Designing a nanobody against a bacterial hemerythrin-like protein

A single tyrosine stands out on the mostly helical patch at issue here, the only aromatic side chain among aspartates, glutamates and a few nonpolar residues. The target is a bacterial hemerythrin-like domain-containing protein, and the binder is a nanobody of 114 residues. Every structure is a computed model, and every binding outcome is a prediction drawn from such models, not a measurement.

Target sequence: MALKWKEQYSTGVWWQDKQHKELFDRLGMLLDALEHSRVREDISTLFEYLESYAIRHFSSEEASMERTGYSGRRAHSGEHRRFLQELAALKSEFEEAATLALIIKVQRQLAEWFVSHIGNMDKSLGAFLRAQEAKHEAVVNC

Starting nanobody: DVQLQESGGGLVQAGGSLRLSCAASGSTSRIVARGWWRQAPGKEREFVARIFTDGRTKLADSVKGRFTISIDSAENTLALQMNRLKPEDTAVYYCFALDSKRYWGQGTQVTVSS

Predicted structure:
Amino acid sequence: MALKWKEQYSTGVWWQDKQHKELFDRLGMLLDALEHSRVREDISTLFEYLESYAIRHFSSEEASMERTGYSGRRAHSGEHRRFLQELAALKSEFEEAATLALIIKVQRQLAEWFVSHIGNMDKSLGAFLRAQEAKHEAVVNC
Amino acid sequence: DVQLQESGGGLVQAGGSLRLSCAASGSTSRIVARGWWRQAPGKEREFVARIFTDGRTKLADSVKGRFTISIDSAENTLALQMNRLKPEDTAVYYCFALDSKRYWGQGTQVTVSS
Repeated sequence: MALKWKEQYSTGVWWQDKQHKELFDRLGMLLDALEHSRVREDISTLFEYLESYAIRHFSSEEASMERTGYSGRRAHSGEHRRFLQELAALKSEFEEAATLALIIKVQRQLAEWFVSHIGNMDKSLGAFLRAQEAKHEAVVNC
Repeated sequence: DVQLQESGGGLVQAGGSLRLSCAASGSTSRIVARGWWRQAPGKEREFVARIFTDGRTKLADSVKGRFTISIDSAENTLALQMNRLKPEDTAVYYCFALDSKRYWGQGTQVTVSS
């Protein structure tokens, strides 16, 4: 199953949507490389490419949660750490022995997780951030 | 598609330096990484260096401290600066680019004489 951005994943927060689209693209490239048995160094590069952007994206969300006092910050950040731990474990498993079972693990533990994370946790954060922006605009505009 | 053209190869004495360049053309907006592989006579092609579009690099252990990979400010040209060259660096050097596919240049010969 190809991982593709869909409008239903939108949080309504422009920078979240932009970063989520980039993550979908990077994860899709990794899955495609695994399915087509690309050269090991290419797959390692794509793991690193995904990991680096996931860290950057999660840092952006966590900074916004810290800045705004978002009450769900600890649970949301915990999900981010678990994702990065699982990504690192899958990368390590690949570097030790590339197997067909790894494609299934990447699909379940990363791709399906990420779609669920957007729908549950990122949309809640997005709604909160939009509400905070509306309150600031009302206060500033007297 | 992406087209890659290497230049800058040649003959150099051990201890010398050489700078390889790789121009990229075509559909380059989706390239995530660029780099260099090399193939010595009778050996399999081996990884040398790669650079992400955000500037992060990786080099093979055999060339760390001697080779530097970079992208020109114009972002159309990948470079490999090779210092303190050894005879074992003699190989055909291939530029590569990675998006959803891997693209190769035609290769440039580097020969290091003792």

Numbering runs sequentially along each chain, without an antibody numbering scheme. Each trial alters the incumbent, the best design so far. The starting nanobody has no reliably modelled position on the target.

The first trial, p.Ser100Leu in CDR3, is predicted to weaken binding. A small hydroxyl gives way to a branched hydrocarbon, but neither version docks convincingly, so no contacts explain the loss.

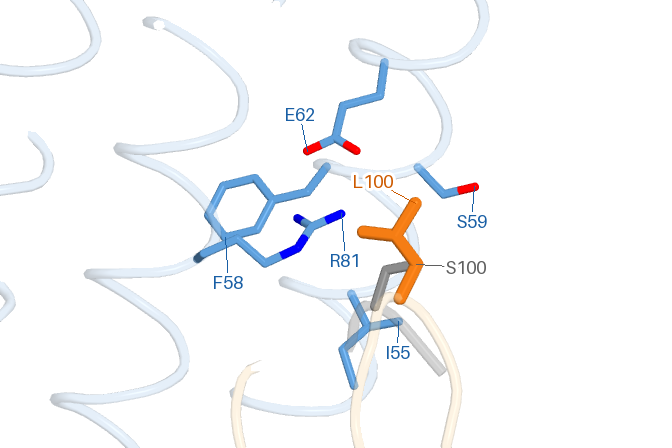
The p.Ser100Leu site near target Ile55, Phe58 and Glu62, with the old binder laid onto the new pose, the old side chain in grey, the new in orange and target residues in blue. Only one of the repeated predictions is pictured each time, with dashes for its possible hydrogen bonds; the discussion ignores those that don't recur across predictions.

With p.Lys58Tyr in CDR2, computed binding goes down. The change trades a flexible positive side chain for a neutral ring, and the nanobody's placement stays uncertain.

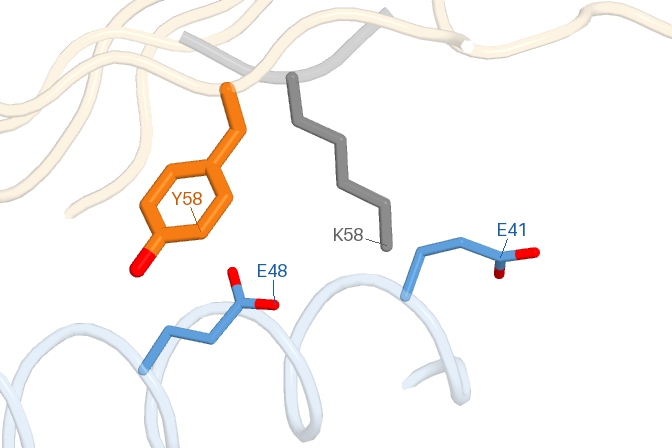
The p.Lys58Tyr change with target Glu41 and Glu48.

Also in CDR2, p.Arg50Tyr makes the modelled interaction weaker. Giving up a positive charge may be costly against an acidic surface, though there is no dependable pose to check this against.

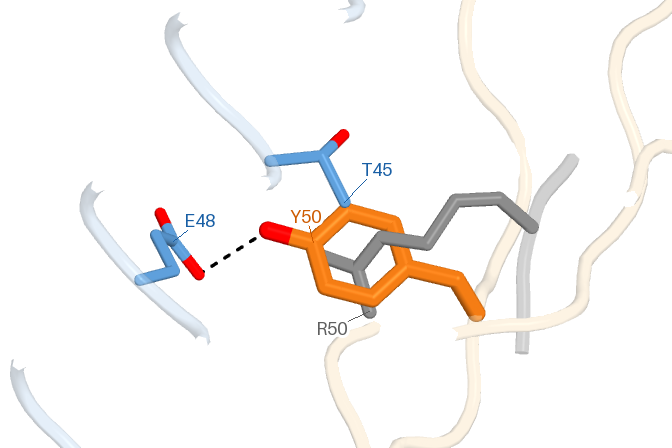
The p.Arg50Tyr change beside target Thr45 and Glu48.

In CDR3, p.Arg102Tyr is predicted to diminish binding. Tyrosine can pack and hydrogen-bond but cannot normally form a salt bridge, and the complex remains unsettled.

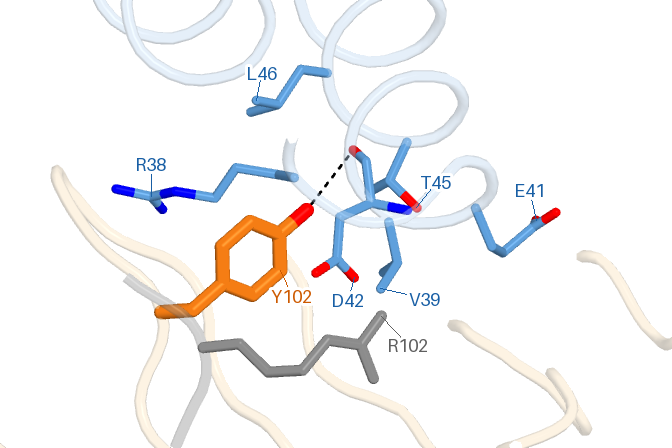
The p.Arg102Tyr change among target Arg38, Glu41, Asp42 and Thr45.

At the same position, p.Arg102His sends computed binding down. Histidine is shorter than arginine and mostly uncharged at neutral pH, so lost charge could account for both results here, although the docking is again too doubtful to say.

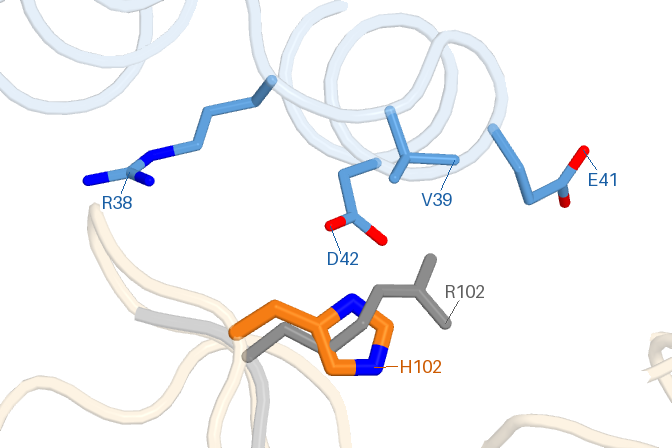
The p.Arg102His change with target Arg38, Val39, Glu41 and Asp42.

With p.Lys58Asn, the modelled interaction gets weaker. The amide keeps the position polar while giving up reach and charge, and no credible binding mode appears.

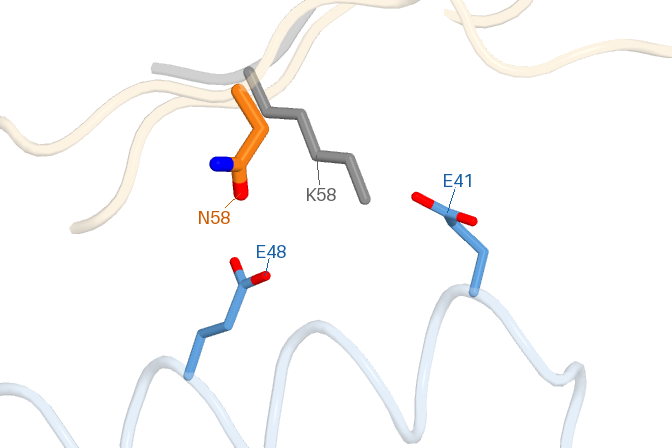
The p.Lys58Asn change near target Glu41 and Glu48.

Next, p.Lys58Ser is predicted to weaken binding, still without a trustworthy pose. Tyrosine, asparagine and serine differ widely in size, which points tentatively to their shared lack of charge.

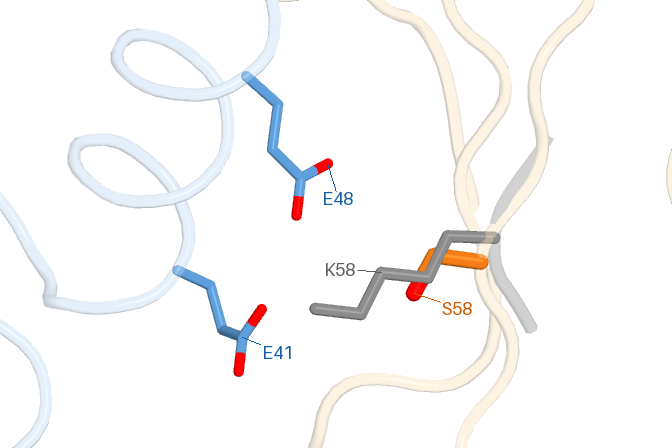
The p.Lys58Ser change alongside target Glu41 and Glu48.

For p.Phe52Tyr in CDR2, computed binding goes down. The only addition is a hydroxyl on the ring, and the uncertain models do not reveal why it hurts. The starting design is still the incumbent.

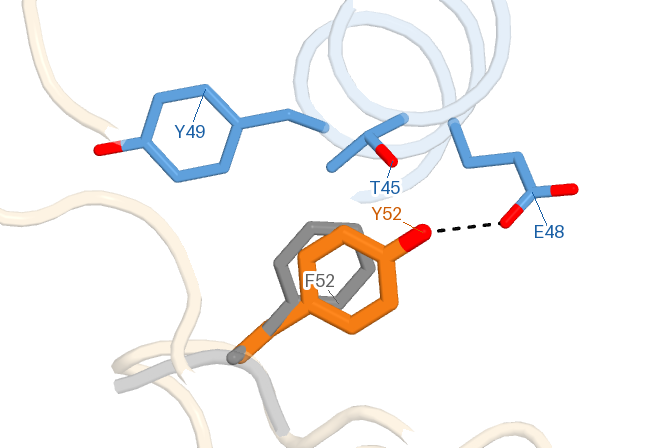
The p.Phe52Tyr change with target Thr45, Glu48 and Tyr49.

In CDR3, p.Ser100Arg is predicted to boost binding greatly. Where the serine version had no settled position, the arginine forms salt bridges with target Asp25 and Asp32, lies against Met29, and hydrogen-bonds through its backbone to target Arg38. Arginine suits this spot because its long stem can cover methionine while its charged tip reaches the carboxylates. Leucine offered only nonpolar bulk, so charge and reach probably make the difference. This design becomes the incumbent.

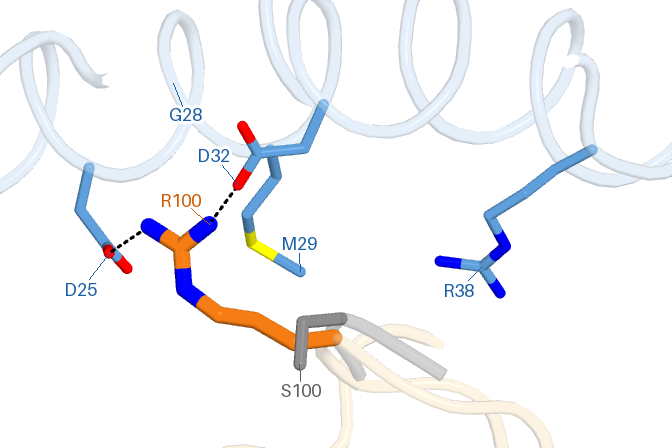
The p.Ser100Arg change among target Asp25, Met29, Asp32 and Arg38.

With p.Phe52Ile, the modelled interface improves. Isoleucine rests against target Thr45, Glu48 and Tyr49, just as phenylalanine did, but its neighbours shift. Binder Arg50 gains a hydrogen bond to Thr45, and binder Asp54 now contacts target Ser52, forming a hydrogen bond as binder Arg56 loses its own to that serine. The smaller side chain may let CDR2 settle more comfortably on the helix. The change is kept.

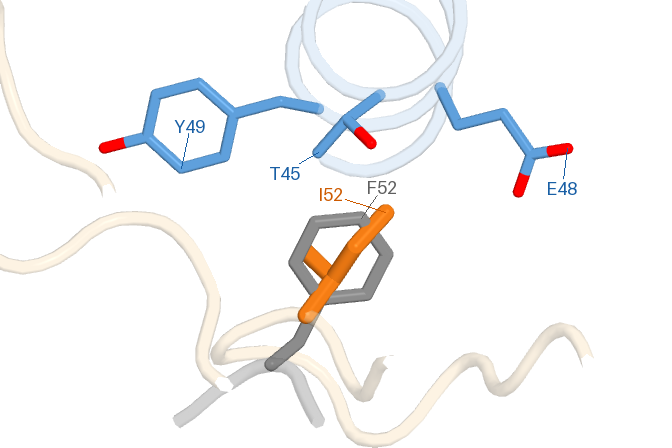
The p.Phe52Ile change against target Thr45, Glu48 and Tyr49.

Combining p.Ile52Met, p.Asp54Asn and p.Arg102Glu makes the modelled interaction weaker. Methionine keeps isoleucine's packing partners, but Asn54 loses the hydrogen bond to target Ser52 and only grazes it. At binder position 102, a salt bridge to target Asp42 becomes a close approach of like charges. Binder Arg56 also loses its bridges to Glu48 and Glu51. The charge reversal is a natural suspect, but the trial cannot separate it from the CDR2 changes.

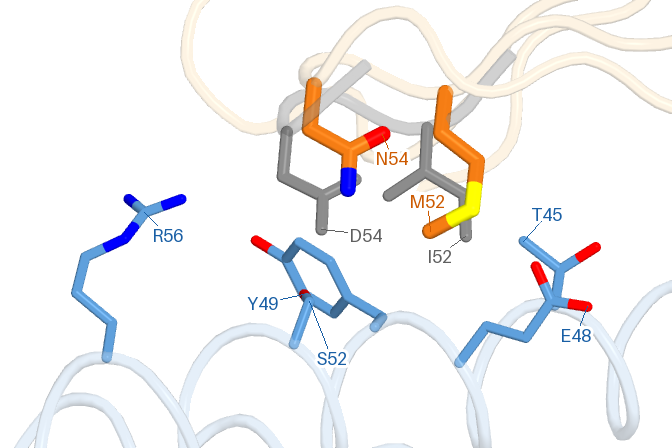
The p.Ile52Met and p.Asp54Asn changes with target Thr45, Glu48, Tyr49 and Ser52.

Under p.Arg50Pro, p.Leu98Ile and p.Asp99Asn, computed binding goes down sharply. The model no longer places the nanobody with confidence. In the incumbent, Arg50 hydrogen-bonds to target Thr45 and pairs with Glu48, Leu98 packs against Asp42 and Thr45, and Asp99 merely brushes Met29. Proline cannot replace arginine's bonds and may distort the backbone, a plausible though unisolated cause.

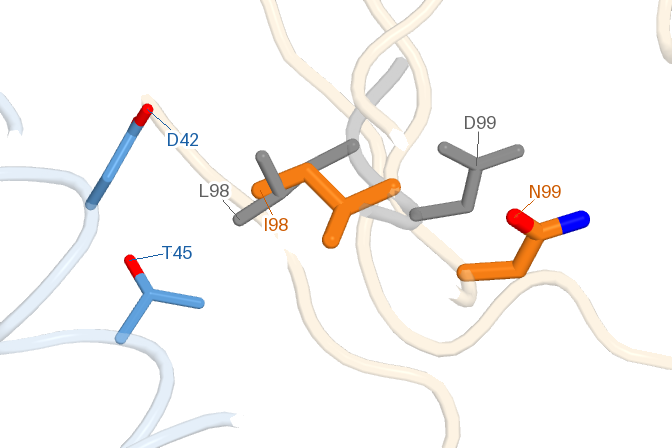
The p.Leu98Ile and p.Asp99Asn changes near target Asp42 and Thr45.

The set p.Arg50Thr, p.Ile52Trp and p.Lys58Arg is predicted to diminish binding severely. No reliable pose survives. Threonine lacks the charge that paired Arg50 with target Glu48, and tryptophan puts a large ring where isoleucine sat against the helix. Arginine could in principle preserve Lys58's salt bridge to target Glu41. Blame cannot be divided, but every replacement of Arg50 so far has come with a predicted loss.

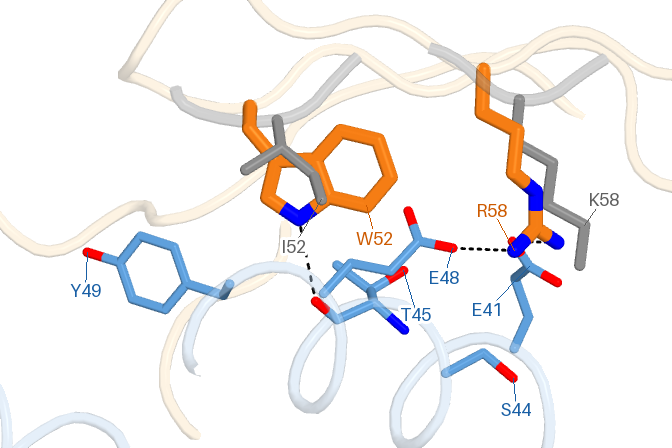
The p.Ile52Trp and p.Lys58Arg changes with target Glu41, Thr45, Glu48 and Tyr49.

With p.Arg30Gly in CDR1, p.Asp54Glu and p.Leu98Ile, computed binding stays about level. Glycine gives up a faint contact with target Asp25. The longer Glu54 swaps the hydrogen bond to target Ser52 for a salt bridge to Arg26, while Ile98 keeps leucine's partners. Elsewhere, binder Val32 reaches Leu46, and Ile52 leaves Thr45 and Tyr49. Gains and losses may cancel, and the incumbent stays. Since Ile98 is tolerated here, it is unlikely to explain the earlier collapse alone.

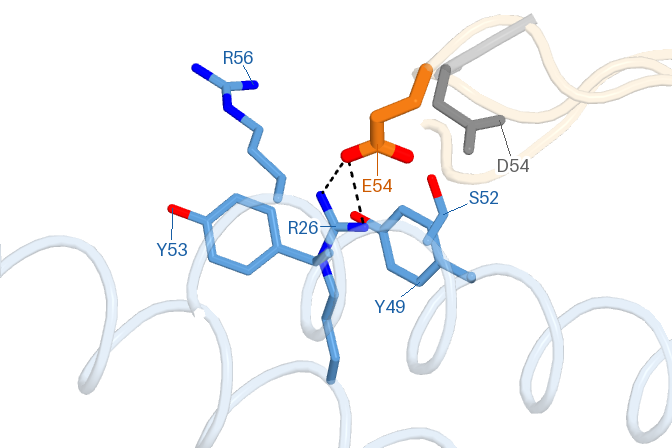
The p.Asp54Glu change near target Arg26, Tyr49 and Ser52.

After p.Ala33His, p.Arg56Pro and p.Asp99Gly, the modelled interface deteriorates. His33 packs against target Thr45, which alanine only skimmed, and position 99 remains marginal. Proline removes binder Arg56's salt bridges to Glu48 and Glu51, along with its unfavourable proximity to target Lys91. The hydrogen bonds from binder Arg50 and Asp54 vanish too, as does framework Phe47's contact with Glu41. A new bridge from binder Arg30 to target Glu22 apparently cannot offset this loosening around CDR2.

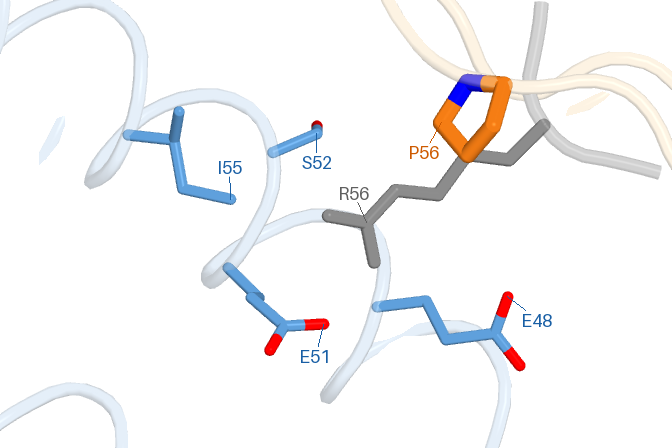
The p.Arg56Pro change with target Glu48, Glu51, Ser52 and Ile55.

Together, p.Val32Ala, p.Asp99Ser and p.Arg102Lys are predicted to strengthen binding. In CDR1, Ala32 retains valine's contact with target Tyr49 but lets go of Met29. Ser99 touches Met29 as lightly as aspartate did, while removing a negative charge near an acidic surface. Lys102 preserves the salt bridge to Asp42 and also packs against it. Binder Leu98 gains Leu46, and Ile52 loses Thr45. A closer CDR3 fit or reduced repulsion could be responsible, and no single change can claim the credit. All three pass into the new incumbent.

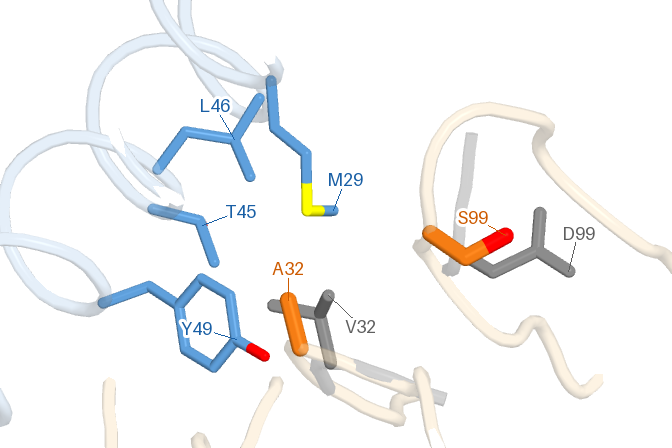
The p.Val32Ala and p.Asp99Ser changes near target Met29, Thr45, Leu46 and Tyr49.

With p.Ala32Trp, the modelled interaction gets much weaker. Tryptophan spreads across target Met29, Thr45, Leu46 and Tyr49, whereas alanine touched only the tyrosine. Yet binder Leu98 loses Thr45 and Leu46, and Arg100 comes off Met29. The big ring seems to take surface that CDR3 was already using, a reminder that more contacts for one residue can mean a poorer interface overall.

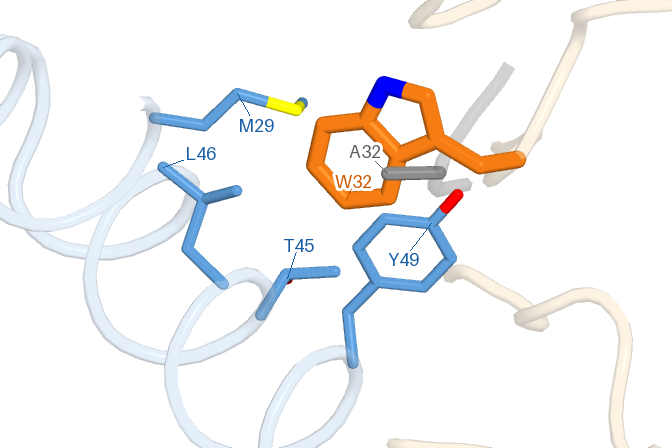
The p.Ala32Trp change among target Met29, Thr45, Leu46 and Tyr49.

The combination p.Ile31Val, p.Arg34Met and p.Lys101Asp leaves computed binding essentially unchanged. In CDR1, position 31 grazes target Tyr49 either way, and position 34 has no steady partner. In CDR3, position 101 only skims target Arg38, whichever charge it carries. Positive charge seems to matter less where it has no acid to pair with. These changes are not kept.

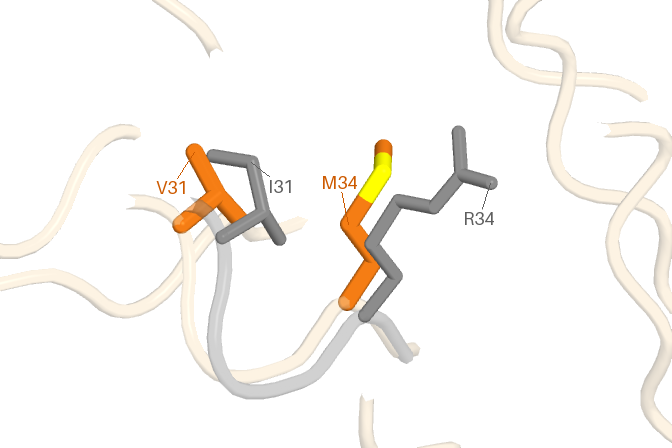
The p.Ile31Val and p.Arg34Met changes, with no target residue close enough to be drawn.

The best design overall carries p.Val32Ala, p.Phe52Ile, p.Asp99Ser, p.Ser100Arg and p.Arg102Lys. It is predicted to bind far better than the starting nanobody, although its modelled interface is only moderately confident.

Final nanobody: DVQLQESGGGLVQAGGSLRLSCAASGSTSRIAARGWWRQAPGKEREFVARIITDGRTKLADSVKGRFTISIDSAENTLALQMNRLKPEDTAVYYCFALSRKKYWGQGTQVTVSS

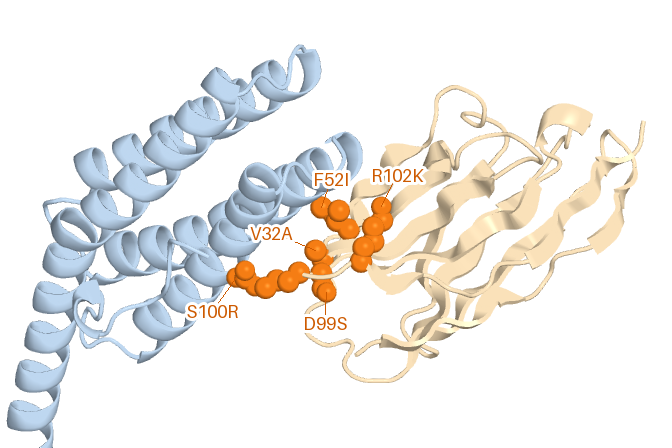
The whole final complex, with the target in pale blue, the binder in pale orange and side chains that differ from the start as orange spheres.

For this target, the predictions favour long, positive side chains placed directly opposite its acids. The clearest case is binder Arg100, which in the final model pairs with target Asp25, hydrogen-bonds to that residue's backbone, covers Met29 and links to Arg38. Binder Arg30 also pairs with Asp25, though it appears dispensable. Further along, binder Lys102 meets Asp42, Lys58 meets Glu41, Arg50 bonds to Thr45 and Glu48, and Arg56 bridges Glu48 and Glu51.

Between those charges, the models favour modest nonpolar residues: binder Leu98 against target Asp42, Thr45 and Leu46, Ile52 against Glu48, and a small side chain such as Ala32 against Tyr49. Framework Trp37 and Phe47 add packing on Glu41. The predictions argue against bulky rings at binder positions 32 and 52, against an acid facing target Asp42, and against giving up the positive charges at binder positions 50, 56, 58 and 102, though several of these warnings rest on combined changes or uncertain poses.